A nanobody against the curli component CsgE

The starting design was a nanobody that lay against a helical face of CsgE, a curli production assembly/transport component from a Deltaproteobacteria bacterium, using both its CDR loops and its framework. No experiments were done: the structures were modelled, and each change was judged by how a predictive model rated the interface.

Target sequence: MKLLGFFLGIFVSLNCLPQELSRLLLDQTKTRLGREFYETFSSLWEFPPGSEFNITVSELTDPRTGTQIYIYVDDTLVYGTLLRPRGEELGEKAEEAIERVLRYLLLKQEEEKALGHTFL

Starting nanobody: EVQLVESGGGVVQPGGSLRLSCAASGSVFNILFMAWYRQAPGKQRELVALIFSKGTILSADSVKGRFTISRVNAKDTVYLQMNSLRPEDTALYYCYMALIRGGPQVSYWGQGTLVTVSS

Numbering runs sequentially along each chain, with no antibody scheme. The binder's Phe33, Leu50, Phe52 and Leu58 gathered around target Leu102, while its Lys54 formed a salt bridge with target Glu99. Farther along that helix, the framework met target Leu106, Gln109, Glu110 and Lys113. CDR3 reached a second patch, around target Leu44 and the loop residue Glu46. Each trial modified the baseline, meaning the best design so far, and all substitutions were in the binder.

The first trial was p.Ser59Arg/p.Ser107Thr. Ser59 in CDR2 had grazed target Leu106, and Ser107 in CDR3 had hydrogen-bonded to target Glu46. Predicted affinity was lower. Thr107 kept the bond and added packing, and Arg59 remained peripheral, but framework contacts with target Leu106 and Glu110 were lost and binder Asp61 came near the like-charged Glu110. The framework may have shifted, though neither substitution could be singled out.

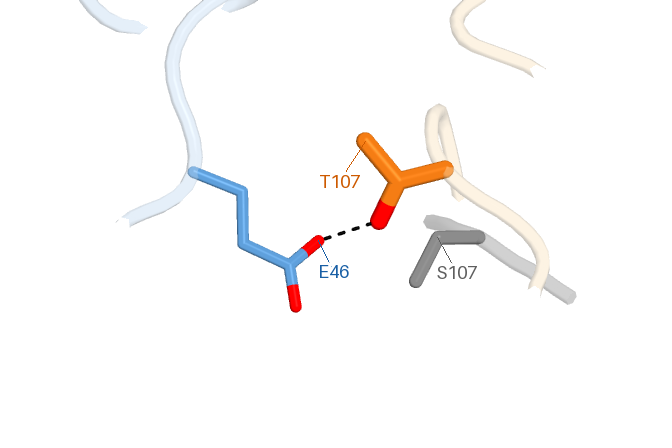
The p.Ser107Thr substitution beside target Glu46, with the old side chain gray, the new one orange and the target blue. The close-ups each come from a single predicted structure, whose polar contacts are dashed; a bond that most other predictions lack is treated as absent in the text.

Trial 2, p.Leu32Trp, enlarged a CDR1 residue that had rested on target Leu44 and Glu95. It underperformed in silico. Trp32 touched target Glu95 and Ile98, but both it and binder Ile100 lost hold of Leu44, which probably outweighed the new packing and a new hydrogen bond from binder Gln44 to target Glu52.

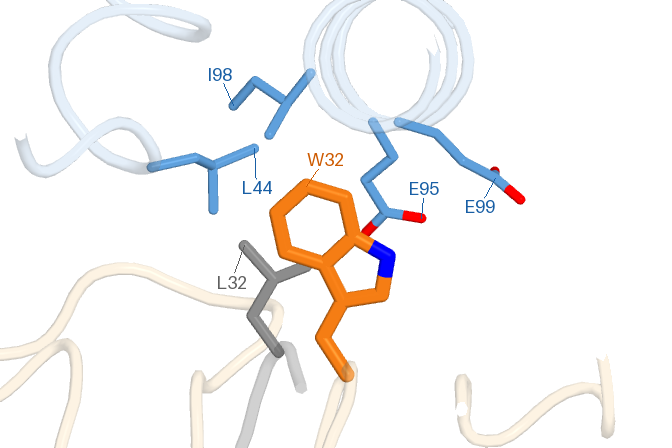
The p.Leu32Trp substitution with target Leu44, Glu95, Ile98 and Glu99.

In trial 3, p.Phe33Leu removed the CDR1 ring that had packed against target Leu102. The result was a large predicted loss. Leu33 made no lasting contact, and the framework's grip on target Glu110 loosened. Leucine is also hydrophobic, but apparently lacked the reach and flat face needed here.

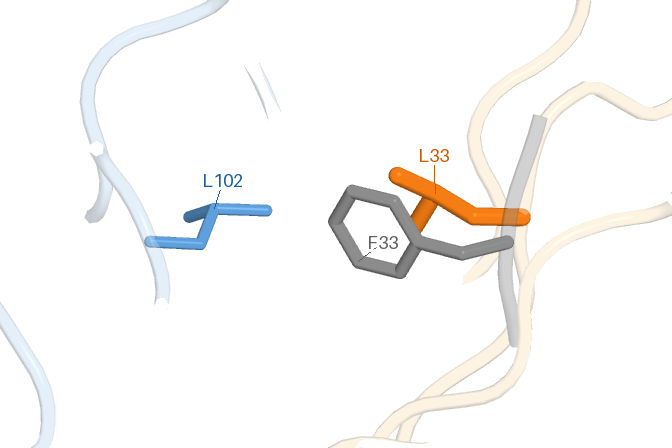
The p.Phe33Leu substitution with target Leu102.

Trial 4, p.Ser107Lys, put a positive charge where serine had hydrogen-bonded to target Glu46. This was expected to reduce affinity sharply, and the binder could no longer be placed with confidence. Opposite charges attract, but a long lysine may not fit where a small hydroxyl already reaches its partner.

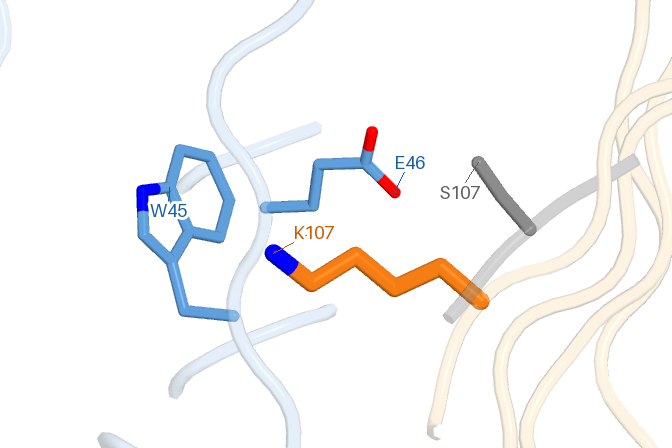
The p.Ser107Lys substitution with target Trp45 and Glu46.

Trial 5 combined p.Phe52Trp/p.Ser59Tyr in CDR2. Phe52 had lain across target Ile98, Glu99 and Leu102, while Ser59 only brushed Leu106. The pair was predicted to diminish binding greatly and gave no reliable arrangement. Crowding by tryptophan in a closely packed site was plausible, but Tyr59 could also have contributed.

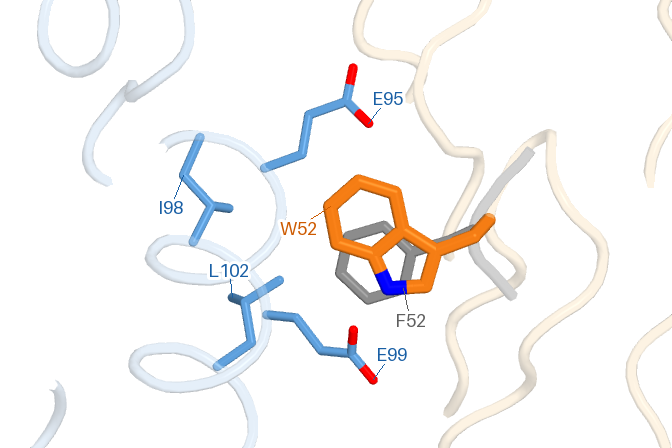
The p.Phe52Trp substitution with target Glu95, Ile98, Glu99 and Leu102.

Next came p.Leu58Tyr/p.Ser107Arg. Leu58 in CDR2 had packed against target Leu102 and Arg103, and Ser107 had bonded to target Glu46. Predicted affinity was far lower, with the binder's placement uncertain. Arg107 echoed the long, charged lysine of trial 4, although the ring at position 58 might have been disruptive too.

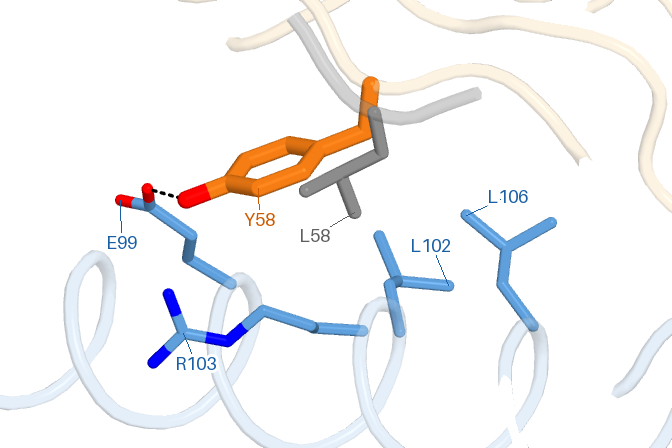
The p.Leu58Tyr substitution with target Glu99, Leu102, Arg103 and Leu106.

Trial 7, p.Ile100Val, trimmed a CDR3 side chain that touched target Leu44. Predicted affinity was essentially unchanged, so isoleucine stayed. Valine still reached Leu44, suggesting that the extra carbon mattered little.

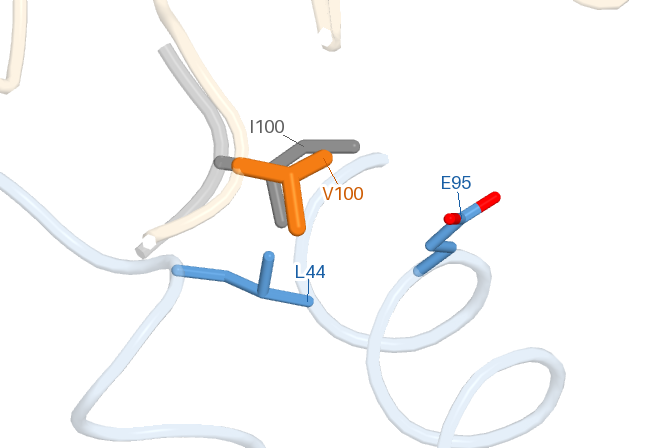
The p.Ile100Val substitution with target Leu44 and Glu95.

In trial 8, p.Phe52Tyr added a hydroxyl to the ring lying on target Ile98, Glu99 and Leu102. It underperformed badly in silico, leaving no trustworthy model of the complex. The site may have had neither room for the hydroxyl nor a partner to repay the cost of stripping away its water.

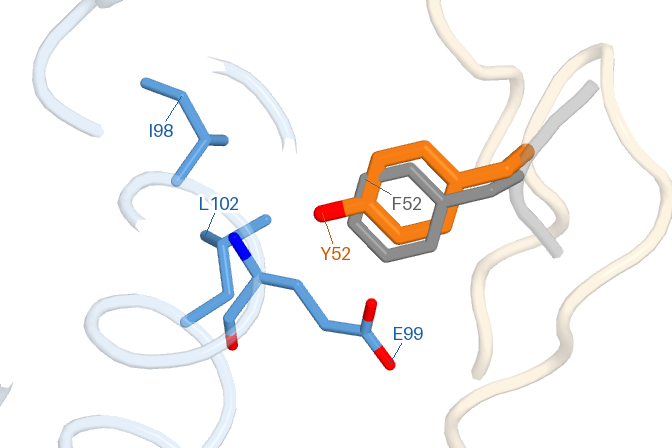
The p.Phe52Tyr substitution with target Ile98, Glu99 and Leu102.

Trial 9, p.Phe33Tyr, made the same chemical change to the CDR1 ring on target Leu102. This was predicted to boost binding, and Tyr33 entered the baseline. It kept the Leu102 packing without any new hydrogen bond to the target, so the contacts did not explain the gain. Together with trial 3, it suggested a preference for an aromatic ring.

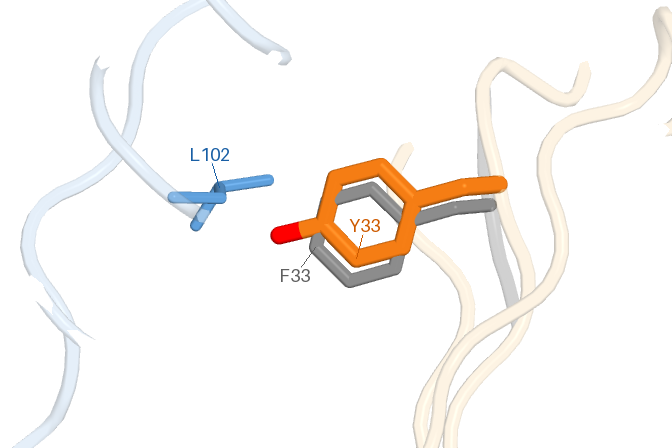
The p.Phe33Tyr substitution with target Leu102.

Trial 10, p.Pro104Ala, replaced a CDR3 proline that had no consistent contact with the target. Predicted affinity was higher, and Ala104 was carried forward alongside Tyr33. Alanine packed against target Ser43, and neighboring binder Gln105 gained a backbone-to-backbone hydrogen bond with that serine. Proline restricts the main chain, so removing it probably let the loop settle against the target.

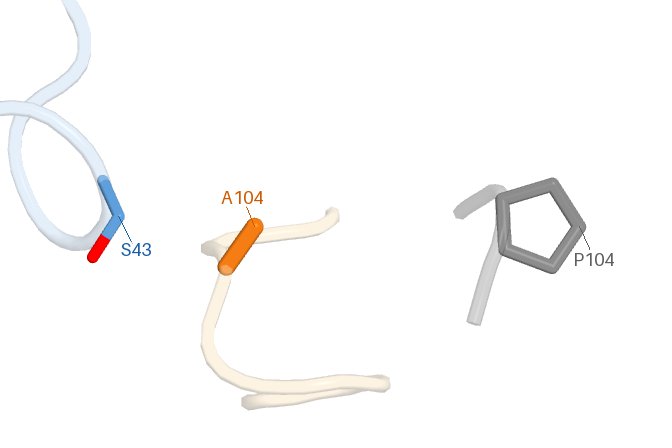
The p.Pro104Ala substitution near target Ser43, with the old binder laid onto the new pose.

In trial 11, p.Phe29Ser removed a CDR1 ring that did not regularly touch the target. The variant performed about as well as the baseline in silico and was not kept. Serine made no lasting contact either, consistent with a position outside the interface.

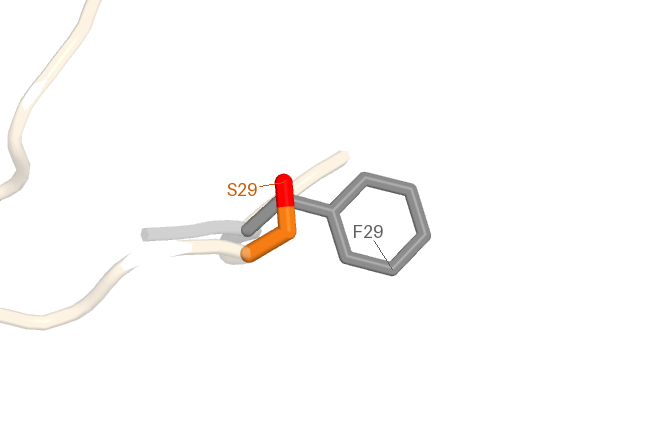
The p.Phe29Ser substitution, with no target residue close enough to be drawn.

Trial 12, p.Leu58Trp, placed a bulky ring where leucine had met target Leu102 and Arg103. A large predicted loss followed, and no dependable binding position emerged. As the only change, it strengthened the suspicion from trial 6 that aromatic side chains fitted this spot poorly.

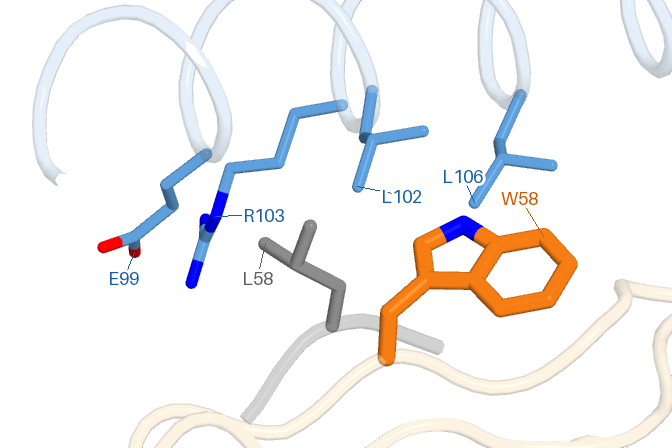
The p.Leu58Trp substitution with target Glu99, Leu102, Arg103 and Leu106.

Trial 13, p.Phe52His, put a smaller, polar ring in place of the one on target Ile98, Glu99 and Leu102. It was expected to reduce affinity severely, and the modelled placement was again uncertain. Since smaller and larger rings had both fared poorly, the site seemed to need phenylalanine's particular shape and nonpolar character.

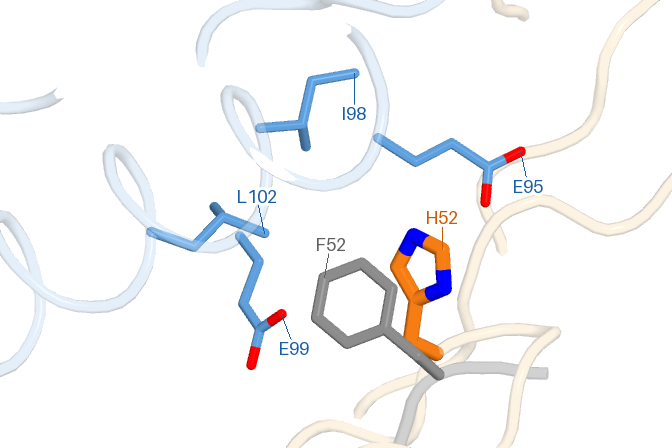
The p.Phe52His substitution with target Glu95, Ile98, Glu99 and Leu102.

Trial 14 was p.Leu32Tyr/p.Leu58Gln. In this baseline, Leu32 touched target Glu95, and Leu58 lay on target Leu102 and Arg103. Predicted affinity was much lower. Tyr32 spread across target Leu44, Glu95 and Ile98, while Gln58 hydrogen-bonded to the backbone of Glu99 and Arg103 but left Leu102. Binder Thr56 lost contact with target Glu99, and binder Gln105 traded a bond to the target's Leu44 backbone for one to its Glu46. Polar bonds may have been a poor exchange for leucine's hydrophobic fit, though the two substitutions were not separated.

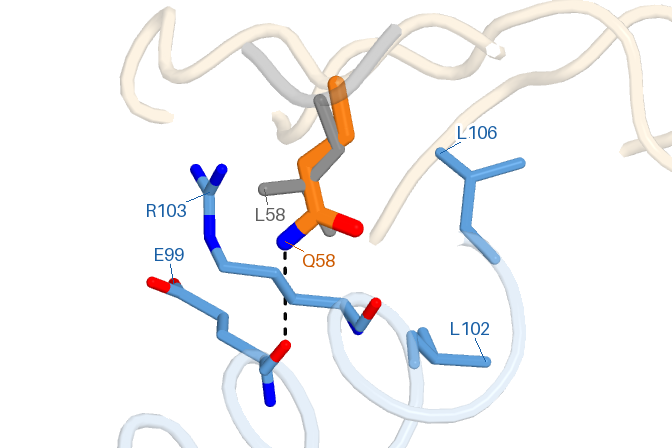
The p.Leu58Gln substitution with target Glu99, Leu102, Arg103 and Leu106.

In trial 15, p.Ser59Leu made the residue skimming target Leu106 hydrophobic. There was no clear predicted gain or loss, and serine was retained. Leucine also made only glancing contact, so the position seemed too peripheral to add useful packing.

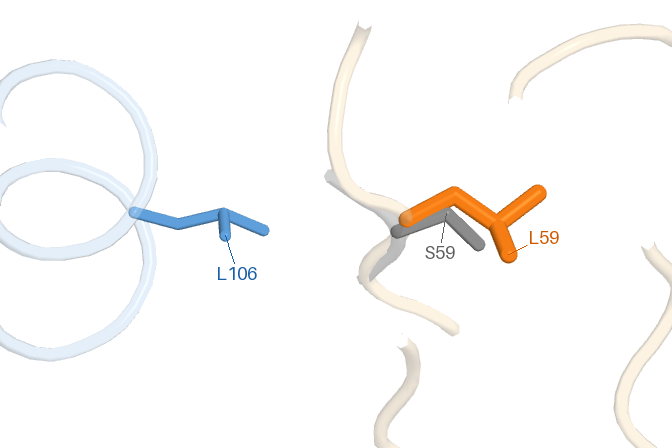
The p.Ser59Leu substitution with target Leu106.

Trial 16 paired p.Leu32Trp/p.Gln105Arg. Leu32 had touched target Glu95, while Gln105 had packed on target Leu44 and hydrogen-bonded to the backbone of Ser43 and Leu44. The pair outperformed the baseline in silico, and both were adopted. Arg105 preserved those contacts and added packing and a salt bridge with target Glu46, while Trp32 covered target Leu44, Glu95 and Ile98. Binder Tyr96 also bonded to target Glu46, and Ile100 reached Glu95, although Thr56 left Glu99. The salt bridge was an appealing explanation, given tryptophan's predicted loss in trial 2. However, Arg105 was never tried alone, and Trp32 now kept Leu44 in a changed background, so either could have helped.

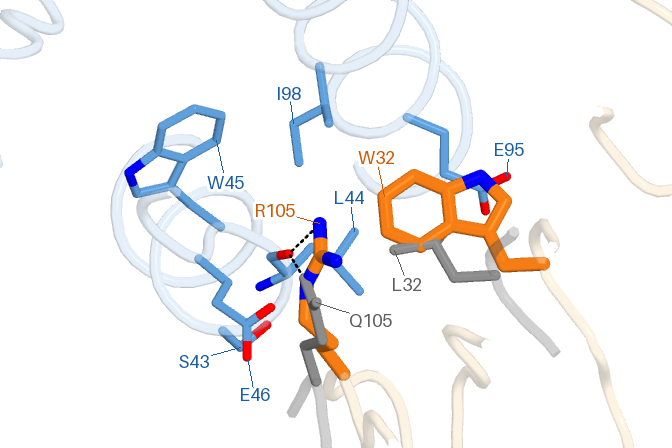
The p.Leu32Trp/p.Gln105Arg substitutions with target Ser43, Leu44, Trp45, Glu46, Glu95 and Ile98.

Trial 17, p.Ala104Gln, lengthened a residue that now only brushed target Ser43 and Leu44. Predicted affinity stayed about level, and alanine remained. Glutamine packed against Ser43 to no evident benefit, fitting the idea that losing proline mattered more than the identity of its replacement.

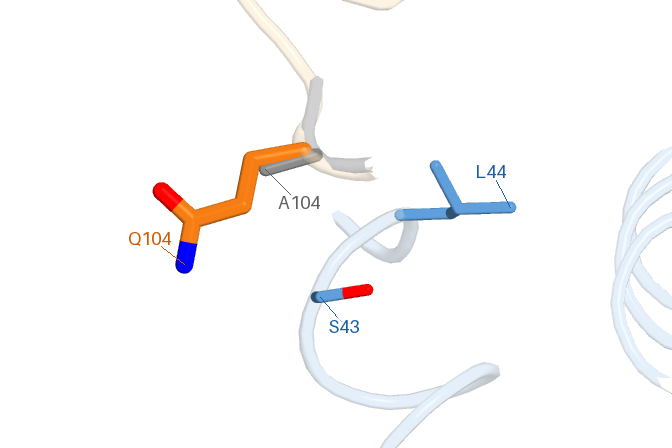
The p.Ala104Gln substitution with target Ser43 and Leu44.

The best design was therefore that of trial 16, carrying p.Leu32Trp/p.Phe33Tyr/p.Pro104Ala/p.Gln105Arg. Its interface was modelled with confidence, and its predicted affinity was far higher than that of the starting nanobody.

Final nanobody: EVQLVESGGGVVQPGGSLRLSCAASGSVFNIWYMAWYRQAPGKQRELVALIFSKGTILSADSVKGRFTISRVNAKDTVYLQMNSLRPEDTALYYCYMALIRGGARVSYWGQGTLVTVSS

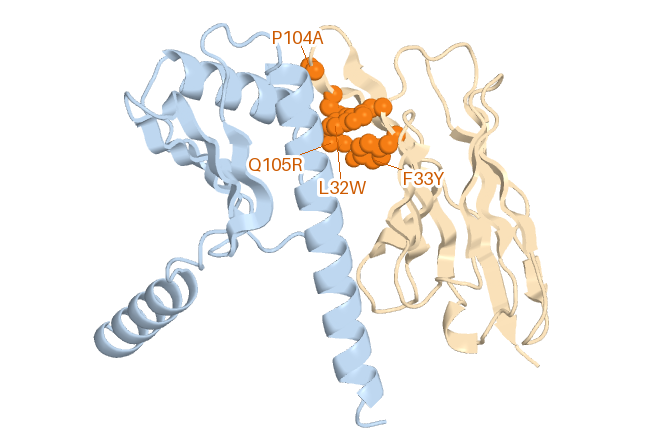
The whole final complex, with the target pale blue, the binder pale orange and side chains that differ from the start as orange spheres.

Against this target, the predictions favored closely fitted packing along the helix bearing Glu99, Leu102 and Arg103. That meant an aromatic residue at binder position 33, preferably tyrosine, with phenylalanine at 52 and leucine at 58. Phe52 was retained throughout, although in the final model its packing was confined to target Glu99. Binder Lys54 paired with that glutamate, and framework Glu46, Leu47, Ala60 and Ser62 held the target's stretch from Leu106 to Lys113. These were persistent contacts, though never directly tested.

Around target Ser43, Leu44 and Glu46, the predictions favored a CDR3 able to make backbone hydrogen bonds, with no proline at binder position 104, isoleucine or valine at 100, and a small serine at 107. Arginine at 105 and tryptophan at 32 were favored as a pair, while the single changes at 29 and 59 offered nothing. The choices to avoid were leucine at 33, other rings at 52, bulky and possibly polar residues at 58, and long positive side chains at 107. A positive charge near target Glu46 appeared useful only from a position with the room and reach to present it.